The target was the general secretion pathway protein GspF from Acidiferrobacter.

Target sequence: MHTPVNQEEFLDLLDQAIFETRDMLSMIESEGEDFELGENAGVFEVLERMLVALHTEICAGHHAFGGSALAYTDLLARFRSRIPFADVLEMLNTVQKDGFA

Starting minibinder sequence: SEEERREREAFIRLALKYFARQEERARDAIERARDPEDRRRKEEEALETVREGPPRLFEFVEANEDVVSDEVGEAYIAVASAFRDLYLAIRRRQ

The predicted pose of the binder on its target:
């Protein structure tokens, strides 16, 4: 996984995160899981909404890079051990906080 | 509690499916490569998947070993073996 150095690369990595989140939701649905994951199953629904909202804001030119962490930061801290692609989310958050090199 | 145990096992089953799909996608991408340069690029991506996936999967299983059934344990071994087989297949072609 390469550290994004500009908006286009950031969006590429964000697209990956959205895809993986949707893949998890699809697996939950296709397995016929009766949501026995409890409140934890909802974590991917919330994450998907936050990632899509971020994508929309960036594409609209309404997002500032650098300074503040992304909206999903607290969710990631709570559920890191439940998210197989958490390293992607951590990379996006690090780049967001640090800004582009 | 019984609910917490069931939830933990469900996350392991979900993680197993996730990693199995990652291996399957990497293998399928190599098989569908259009030319030798595309194949090499797909193999490089697959080697990254092989490097990153099994340690994360092992971490999930180890952290929850007390709630893993024999069936889930066997599924873990199958997924780990698939990653190993993918690695060996790439190395044999190179």
């Amino acid at each position: 996984m390469h550290t994004p150095v500009n908006q286009e690369e950031f969006l590429d990595l964000l697209d990956q995160a959205i895809f993986e989140t949707r893949d998890m939701l699809s697996m939950i649905e296709s397995e016929g899981e009766d949501f026995e994951l409890g409140e934890n199953a909802g974590v991917f629904e919330v994450l998907e909404r936050m990632l899509v909202a971020l994508h929309t804001e960036i594409c609209a030119g309404h997002h500032a890079f650098g300074g503040s962490a992304l909206a999903y930061t607290d969710l990631l801290a709570r559920f890191r051990s439940r998210i197989p692609f958490a390293d992607v989310l951590e990379m996006l958050n690090t780049v967001q906080k640090d800004g582009f090199a | 509690s019984e609910e917490e145990r069931r939830e933990r096992e469900a996350f392991i089953r979900l993680a197993l499916k996730y990693f199995a799909r990652q291996e399957e996608r990497a293998r399928d991408a190599i098989e569908r490569a259009r030319d030798p340069e595309d194949r090499r690029r797909k193999e490089e991506e697959a080697l990254e998947t092989v490097r990153e996936g099994p340690p994360r999967l092992f971490e999930f299983v180890e952290a929850n070993e007390d709630v893993v059934s024999d069936e889930v344990g066997e599924a873990y071994i199958a997924v780990a073996s698939a990653f190993r087989d993918l690695y060996l297949a790439i190395r044999r072609r190179q």

All structures, and all judgments of whether binding rose, fell or held steady, came from computation rather than measurement.

The first variant, R8L, was predicted to improve binding. The arginine, in the binder's first helix, had made no lasting contact with the target, whereas the leucine rested against target R82. A leucine can lie along the hydrocarbon stem of an arginine without bringing a second positive charge near it, which may explain the gain. Binder A10 and R13 also picked up contacts with target F35, and the mutation was kept.

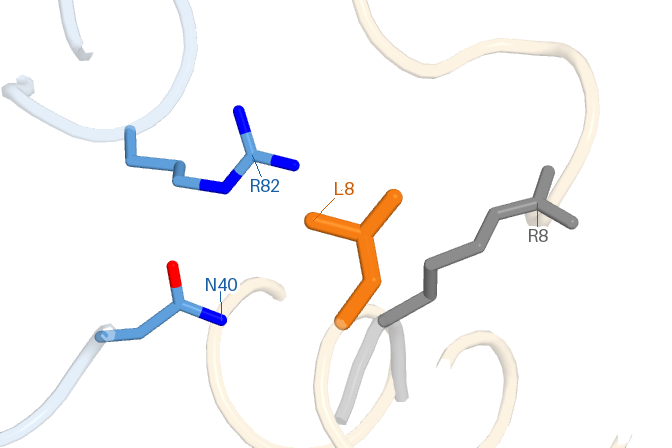
R8L beside target N40 and R82, with the old side chain in gray, the new one in orange and the target's residues in blue. Dashes in these pictures mark polar contacts in a single prediction; the discussion ignores those that don't recur across predictions.

With R25M, computed binding went down sharply. Binder R25, farther along the first helix, had leaned on target F19 and formed a salt bridge with target D23. With methionine there, the binder could not be placed reliably on the target. Methionine is long and flexible but uncharged, so the lost ion pair was the likely cause, and arginine stayed.

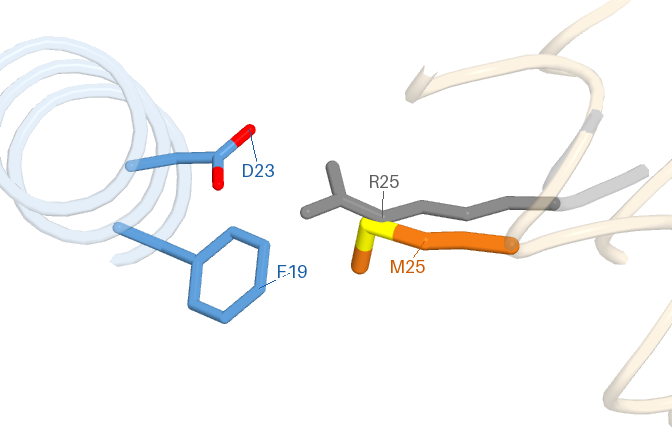
R25M with target F19 and D23.

Q22A was predicted to be harmful and was dropped. The glutamine had reached from the first helix to hydrogen-bond with target E20, while alanine, short and without a polar group, found no regular partner. Binder L8 also lost its contact with target R82, suggesting that the hydrogen bond had helped to seat the helix.

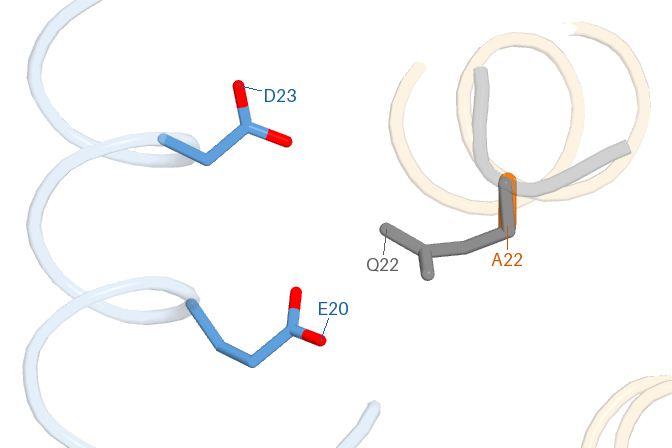
Q22A near target E20 and D23.

Predicted binding was greatly reduced by R21L. Binder R21, one turn from R25, had paired its charge with the same target D23 while lying against target M27. The leucine variant yielded no dependable model of the complex and was set aside. Leucine might suit the methionine, but it offers the aspartate nothing, and D23 appeared to need both arginines.

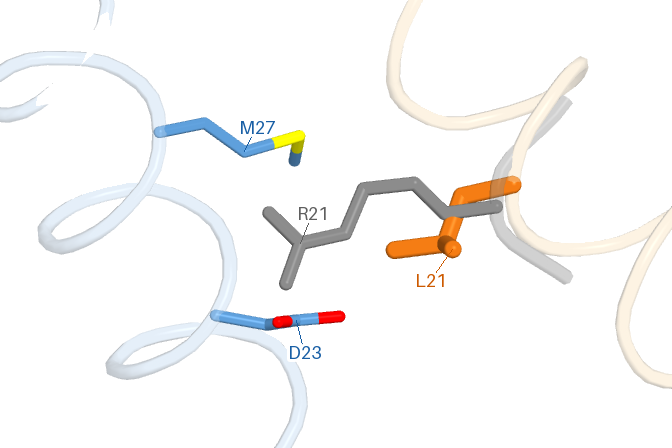
R21L with target D23 and M27.

The charge reversal K17E was predicted to impair binding severely. The lysine, midway along the first helix, had touched target M27 and made a salt bridge with target E31. No convincing bound arrangement emerged with glutamate, which presumably turned an attraction into a repulsion on this acidic stretch of the target. Lysine was retained.

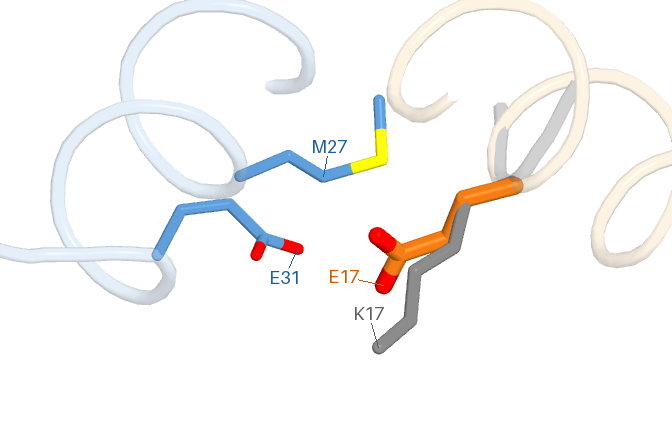
K17E alongside target M27 and E31.

L14Y caused a large fall in computed binding and was rejected. Binder L14 had nestled among target M24, I28 and L37, a hydrophobic patch well matched to an aliphatic side chain. With tyrosine, the binder's position became uncertain. The rigid ring was probably too large for the space, and its hydroxyl may have been costly to bury.

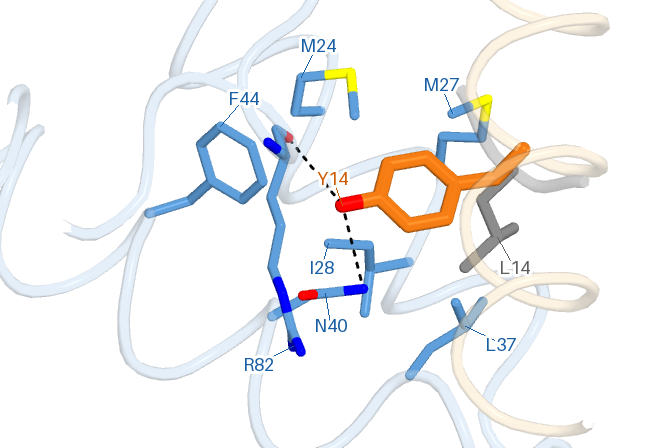
L14Y among target M24, M27, I28, L37, N40, F44 and R82.

A10G was predicted to be helpful and became part of the best design so far. The alanine had sat against target F35, whereas the glycine only grazed F35 and L37 in that target loop. Nearby, binder E7 gained a hydrogen bond to target N40 and a salt bridge with target R82, although binder F11 lost touch with target M24. Glycine usually destabilizes a helix, but removing the methyl group may have let this part of the first helix settle more favorably against the loop.

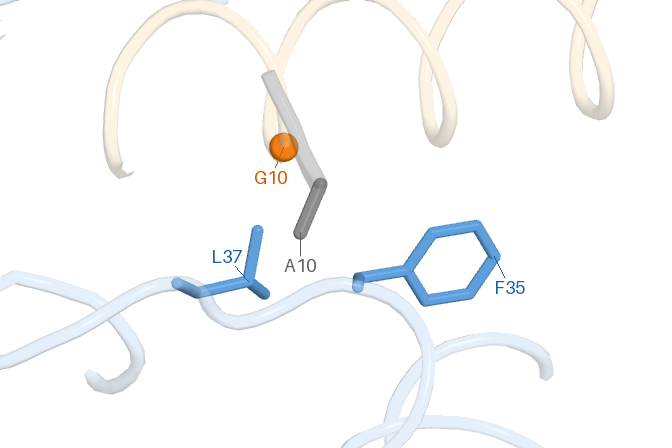
A10G next to target F35 and L37.

For E7R+R13G+A15F+R56K, predicted binding dropped steeply, and none of the mutations was kept. Arginine at binder position 7 lost the glutamate's contacts with target L37, N40 and R82, and glycine at 13 gave up hydrogen bonds to the backbone of target D34 and F35. Phenylalanine at 15 extended the alanine's contact with target P84 to R82 and I83, while lysine at 56, in the second helix, preserved a salt bridge with target D87. The lost polar contacts plausibly outweighed the added packing, but no single mutation could be blamed.

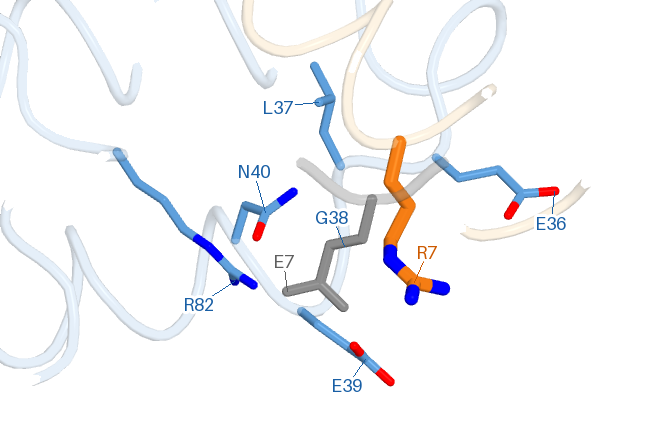
E7R with target E36, L37, G38, E39, N40 and R82.

Computed binding went up with Y18F, which was carried forward. The tyrosine had lain against target E20, M24, M27, P84 and F85, at the center of the site, and had hydrogen-bonded to E20. Phenylalanine kept all of those neighbors without the hydrogen bond. The ring therefore seemed to be what mattered, and the hydroxyl's bond may not have repaid the cost of taking it out of water.

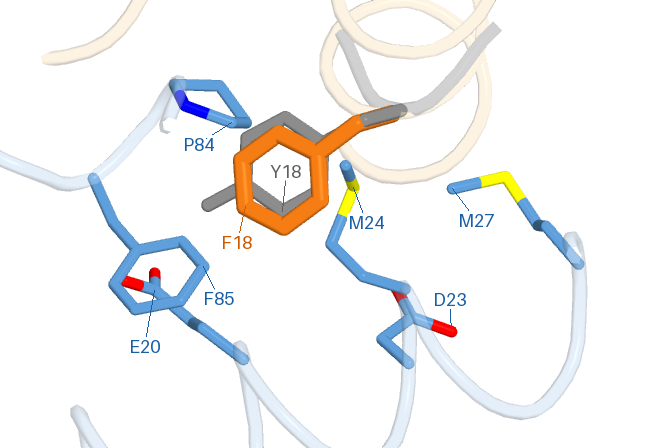
Y18F surrounded by target E20, D23, M24, M27, P84 and F85.

R13F left predicted binding essentially unchanged and was not adopted. Binder R13 had rested on target F35 and hydrogen-bonded to the backbone of target D34, and phenylalanine kept only the F35 contact. Packing between the two rings may have roughly made up for the missing bond.

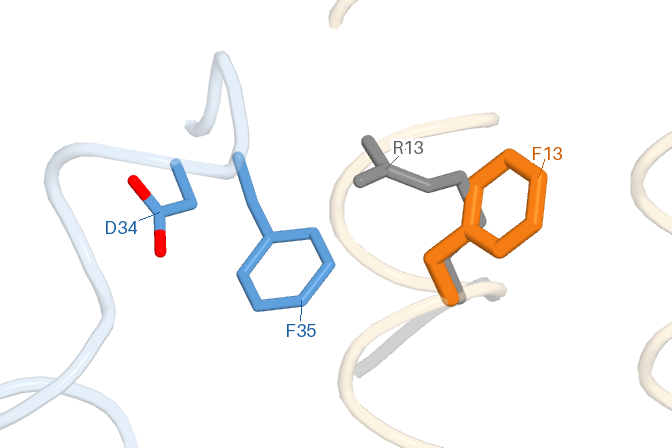
R13F beside target D34 and F35.

F18V was predicted to be very harmful. The binder's phenylalanine had spanned the gap from target E20, M24 and M27 on a helix to P84 and F85 on a loop, but the valine variant had no well-defined place on the target. A short, branched side chain probably could not reach both surfaces, and F18 remained.

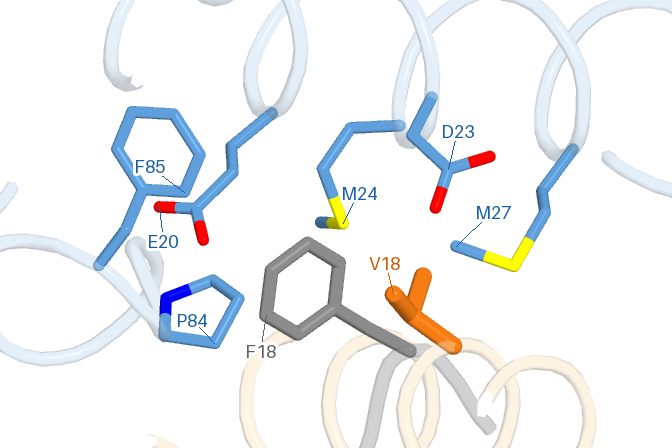
F18V superimposed on the earlier design's pose, with target E20, D23, M24, M27, P84 and F85.

R56T reduced predicted binding and was discarded. From the second helix, the arginine had formed salt bridges with target E20 and D87, whereas threonine merely brushed target P84 and D87. Contacts gained elsewhere, including binder F60 with target R82, apparently did not compensate for the lost reach and charge.

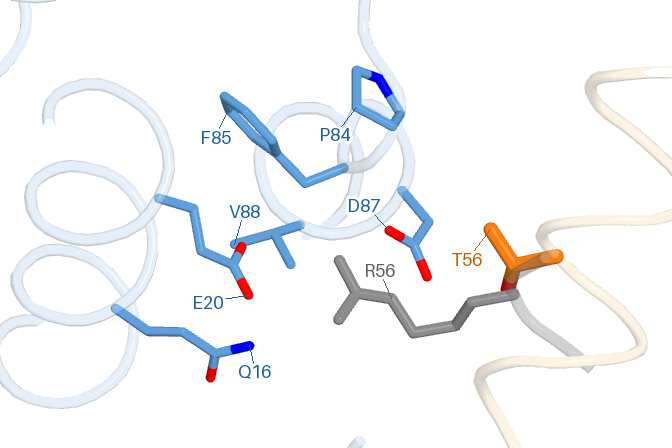
R56T with target Q16, E20, P84, F85, D87 and V88.

With F18M, computed binding fell far below that of the best design so far, which kept its phenylalanine. The ring's contacts with target E20, M24, M27, P84 and F85 gave way to a complex too uncertain to interpret. Methionine is hydrophobic and longer than valine, yet it served no better as a substitute. Taken with the tyrosine result, this pointed to a need for a flat aromatic ring.

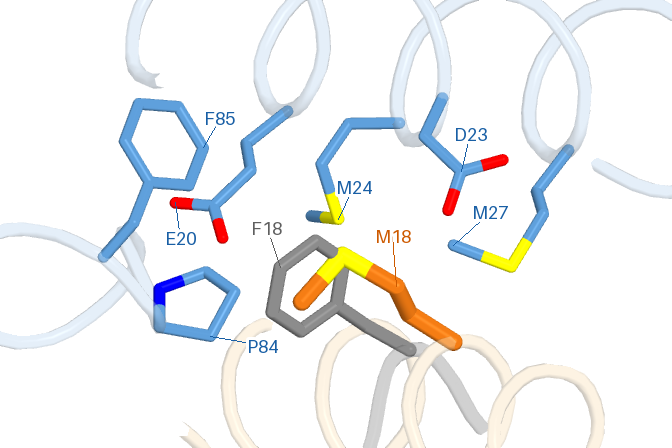
F18M overlaid on the earlier design's pose, with target E20, D23, M24, M27, P84 and F85.

The combination F11L+I12V+L14V+E62D was predicted to improve binding and was kept whole. Leucine at binder position 11 held on to target N40 and R82 but not L37 or F44. Valine at 14 preserved the leucine's contacts with target M24, M27, I28, F35 and L37, and positions 12 and 62 had no stable target contact before or after. Binder E7 traded target N40 and R82 for G38, binder R21 gained a hydrogen bond to target S26, and binder R25 regained target F19. Smaller side chains may have let the first helix reseat itself, although the individual effects could not be separated.

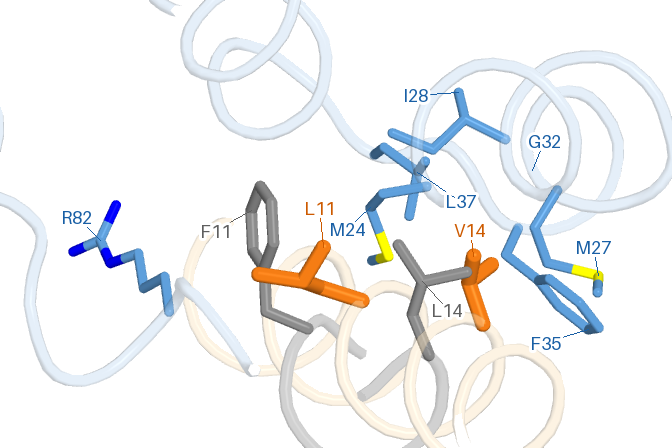
L14V and F11L with target M24, M27, I28, G32, F35, L37 and R82.

Tried again on this new background, R13F was predicted to be harmless but brought no clear gain, so arginine stayed. Both side chains lay against target F35, and the variant added a contact between binder R56 and target F85. Either an arginine's stem or an aromatic ring seemed able to cover F35.

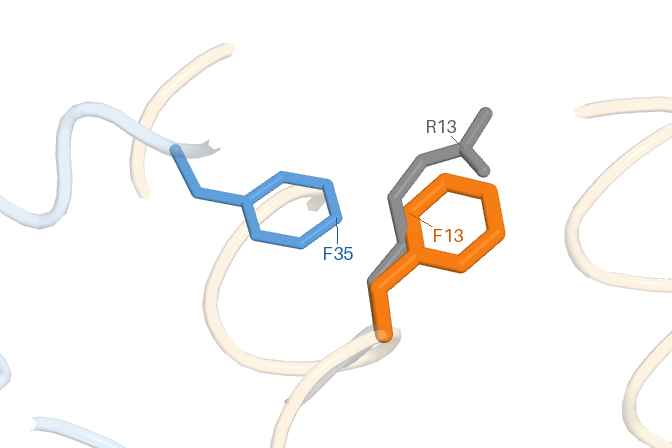
R13F against target F35.

L8K+L11Y+R39K+F60A was predicted to impair binding greatly and was not taken up. Lysine at binder position 8 lost the leucine's contact with target R82, and tyrosine at 11 met target S81 instead of N40 and R82. In the second helix, alanine at 60 gave up the phenylalanine's packing against target R82, I83 and P84, while position 39 remained without a partner. The binder shifted, and its R6 and E7 lost contacts with target E36, L37 and G38. A weakened hydrophobic cover around target R82 was a likely cause, though each mutation's share was unknown.

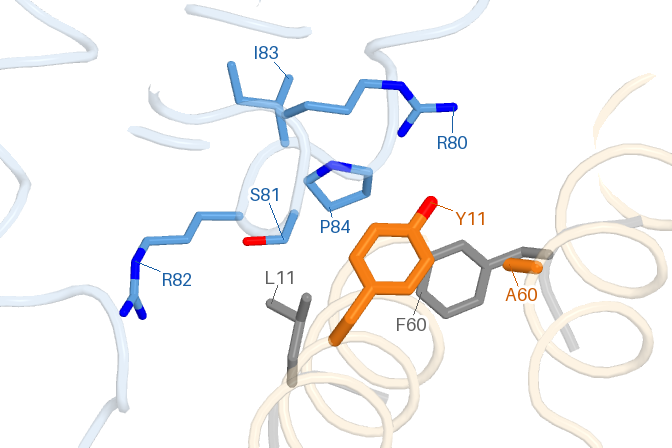
L11Y and F60A with target R80, S81, R82, I83 and P84, the old binder superimposed on the new pose.

The best design overall carried R8L+A10G+F11L+I12V+L14V+Y18F+E62D. Its predicted binding was far better than that of the starting design, and its interface was modelled with confidence.

Final sequence: SEEERRELEGLVRVALKFFARQEERARDAIERARDPEDRRRKEEEALETVREGPPRLFEFVDANEDVVSDEVGEAYIAVASAFRDLYLAIRRRQ

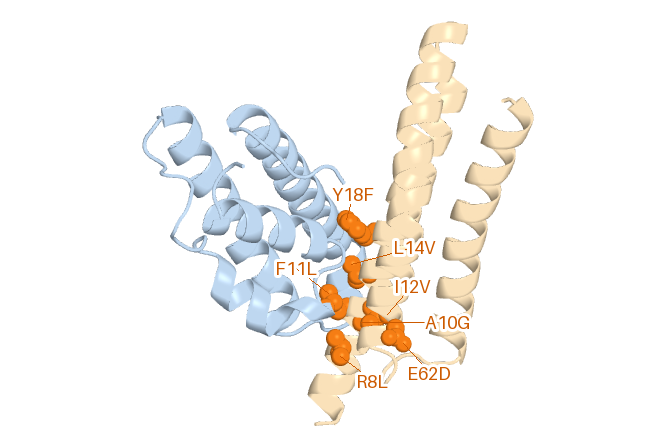
The whole final complex, with the target in pale blue, the binder in pale orange and the side chains that differ from the start as orange spheres.

The predictions favored a binder whose first helix presented a hydrophobic center flanked by polar and positively charged side chains. At that center, binder position 18 called for an aromatic ring, preferably phenylalanine, between target M24 and P84, and position 14 suited a compact aliphatic residue such as valine or leucine. Leucine at 8 and glycine at 10 were each favored, and leucine at 11 and phenylalanine at 60 joined L8 around target R82. The target's acidic residues were best met by binder K17 near E31, binder R21 and R25 at D23, binder Q22 at E20, and binder R56 between E20 and D87. Position 13 accepted either arginine or phenylalanine. The predictions argued against removing those polar partners or reversing their charge, placing a bulky ring at 14 or giving up the ring at 18, and, less directly, against stripping away the hydrophobic side chains around target R82.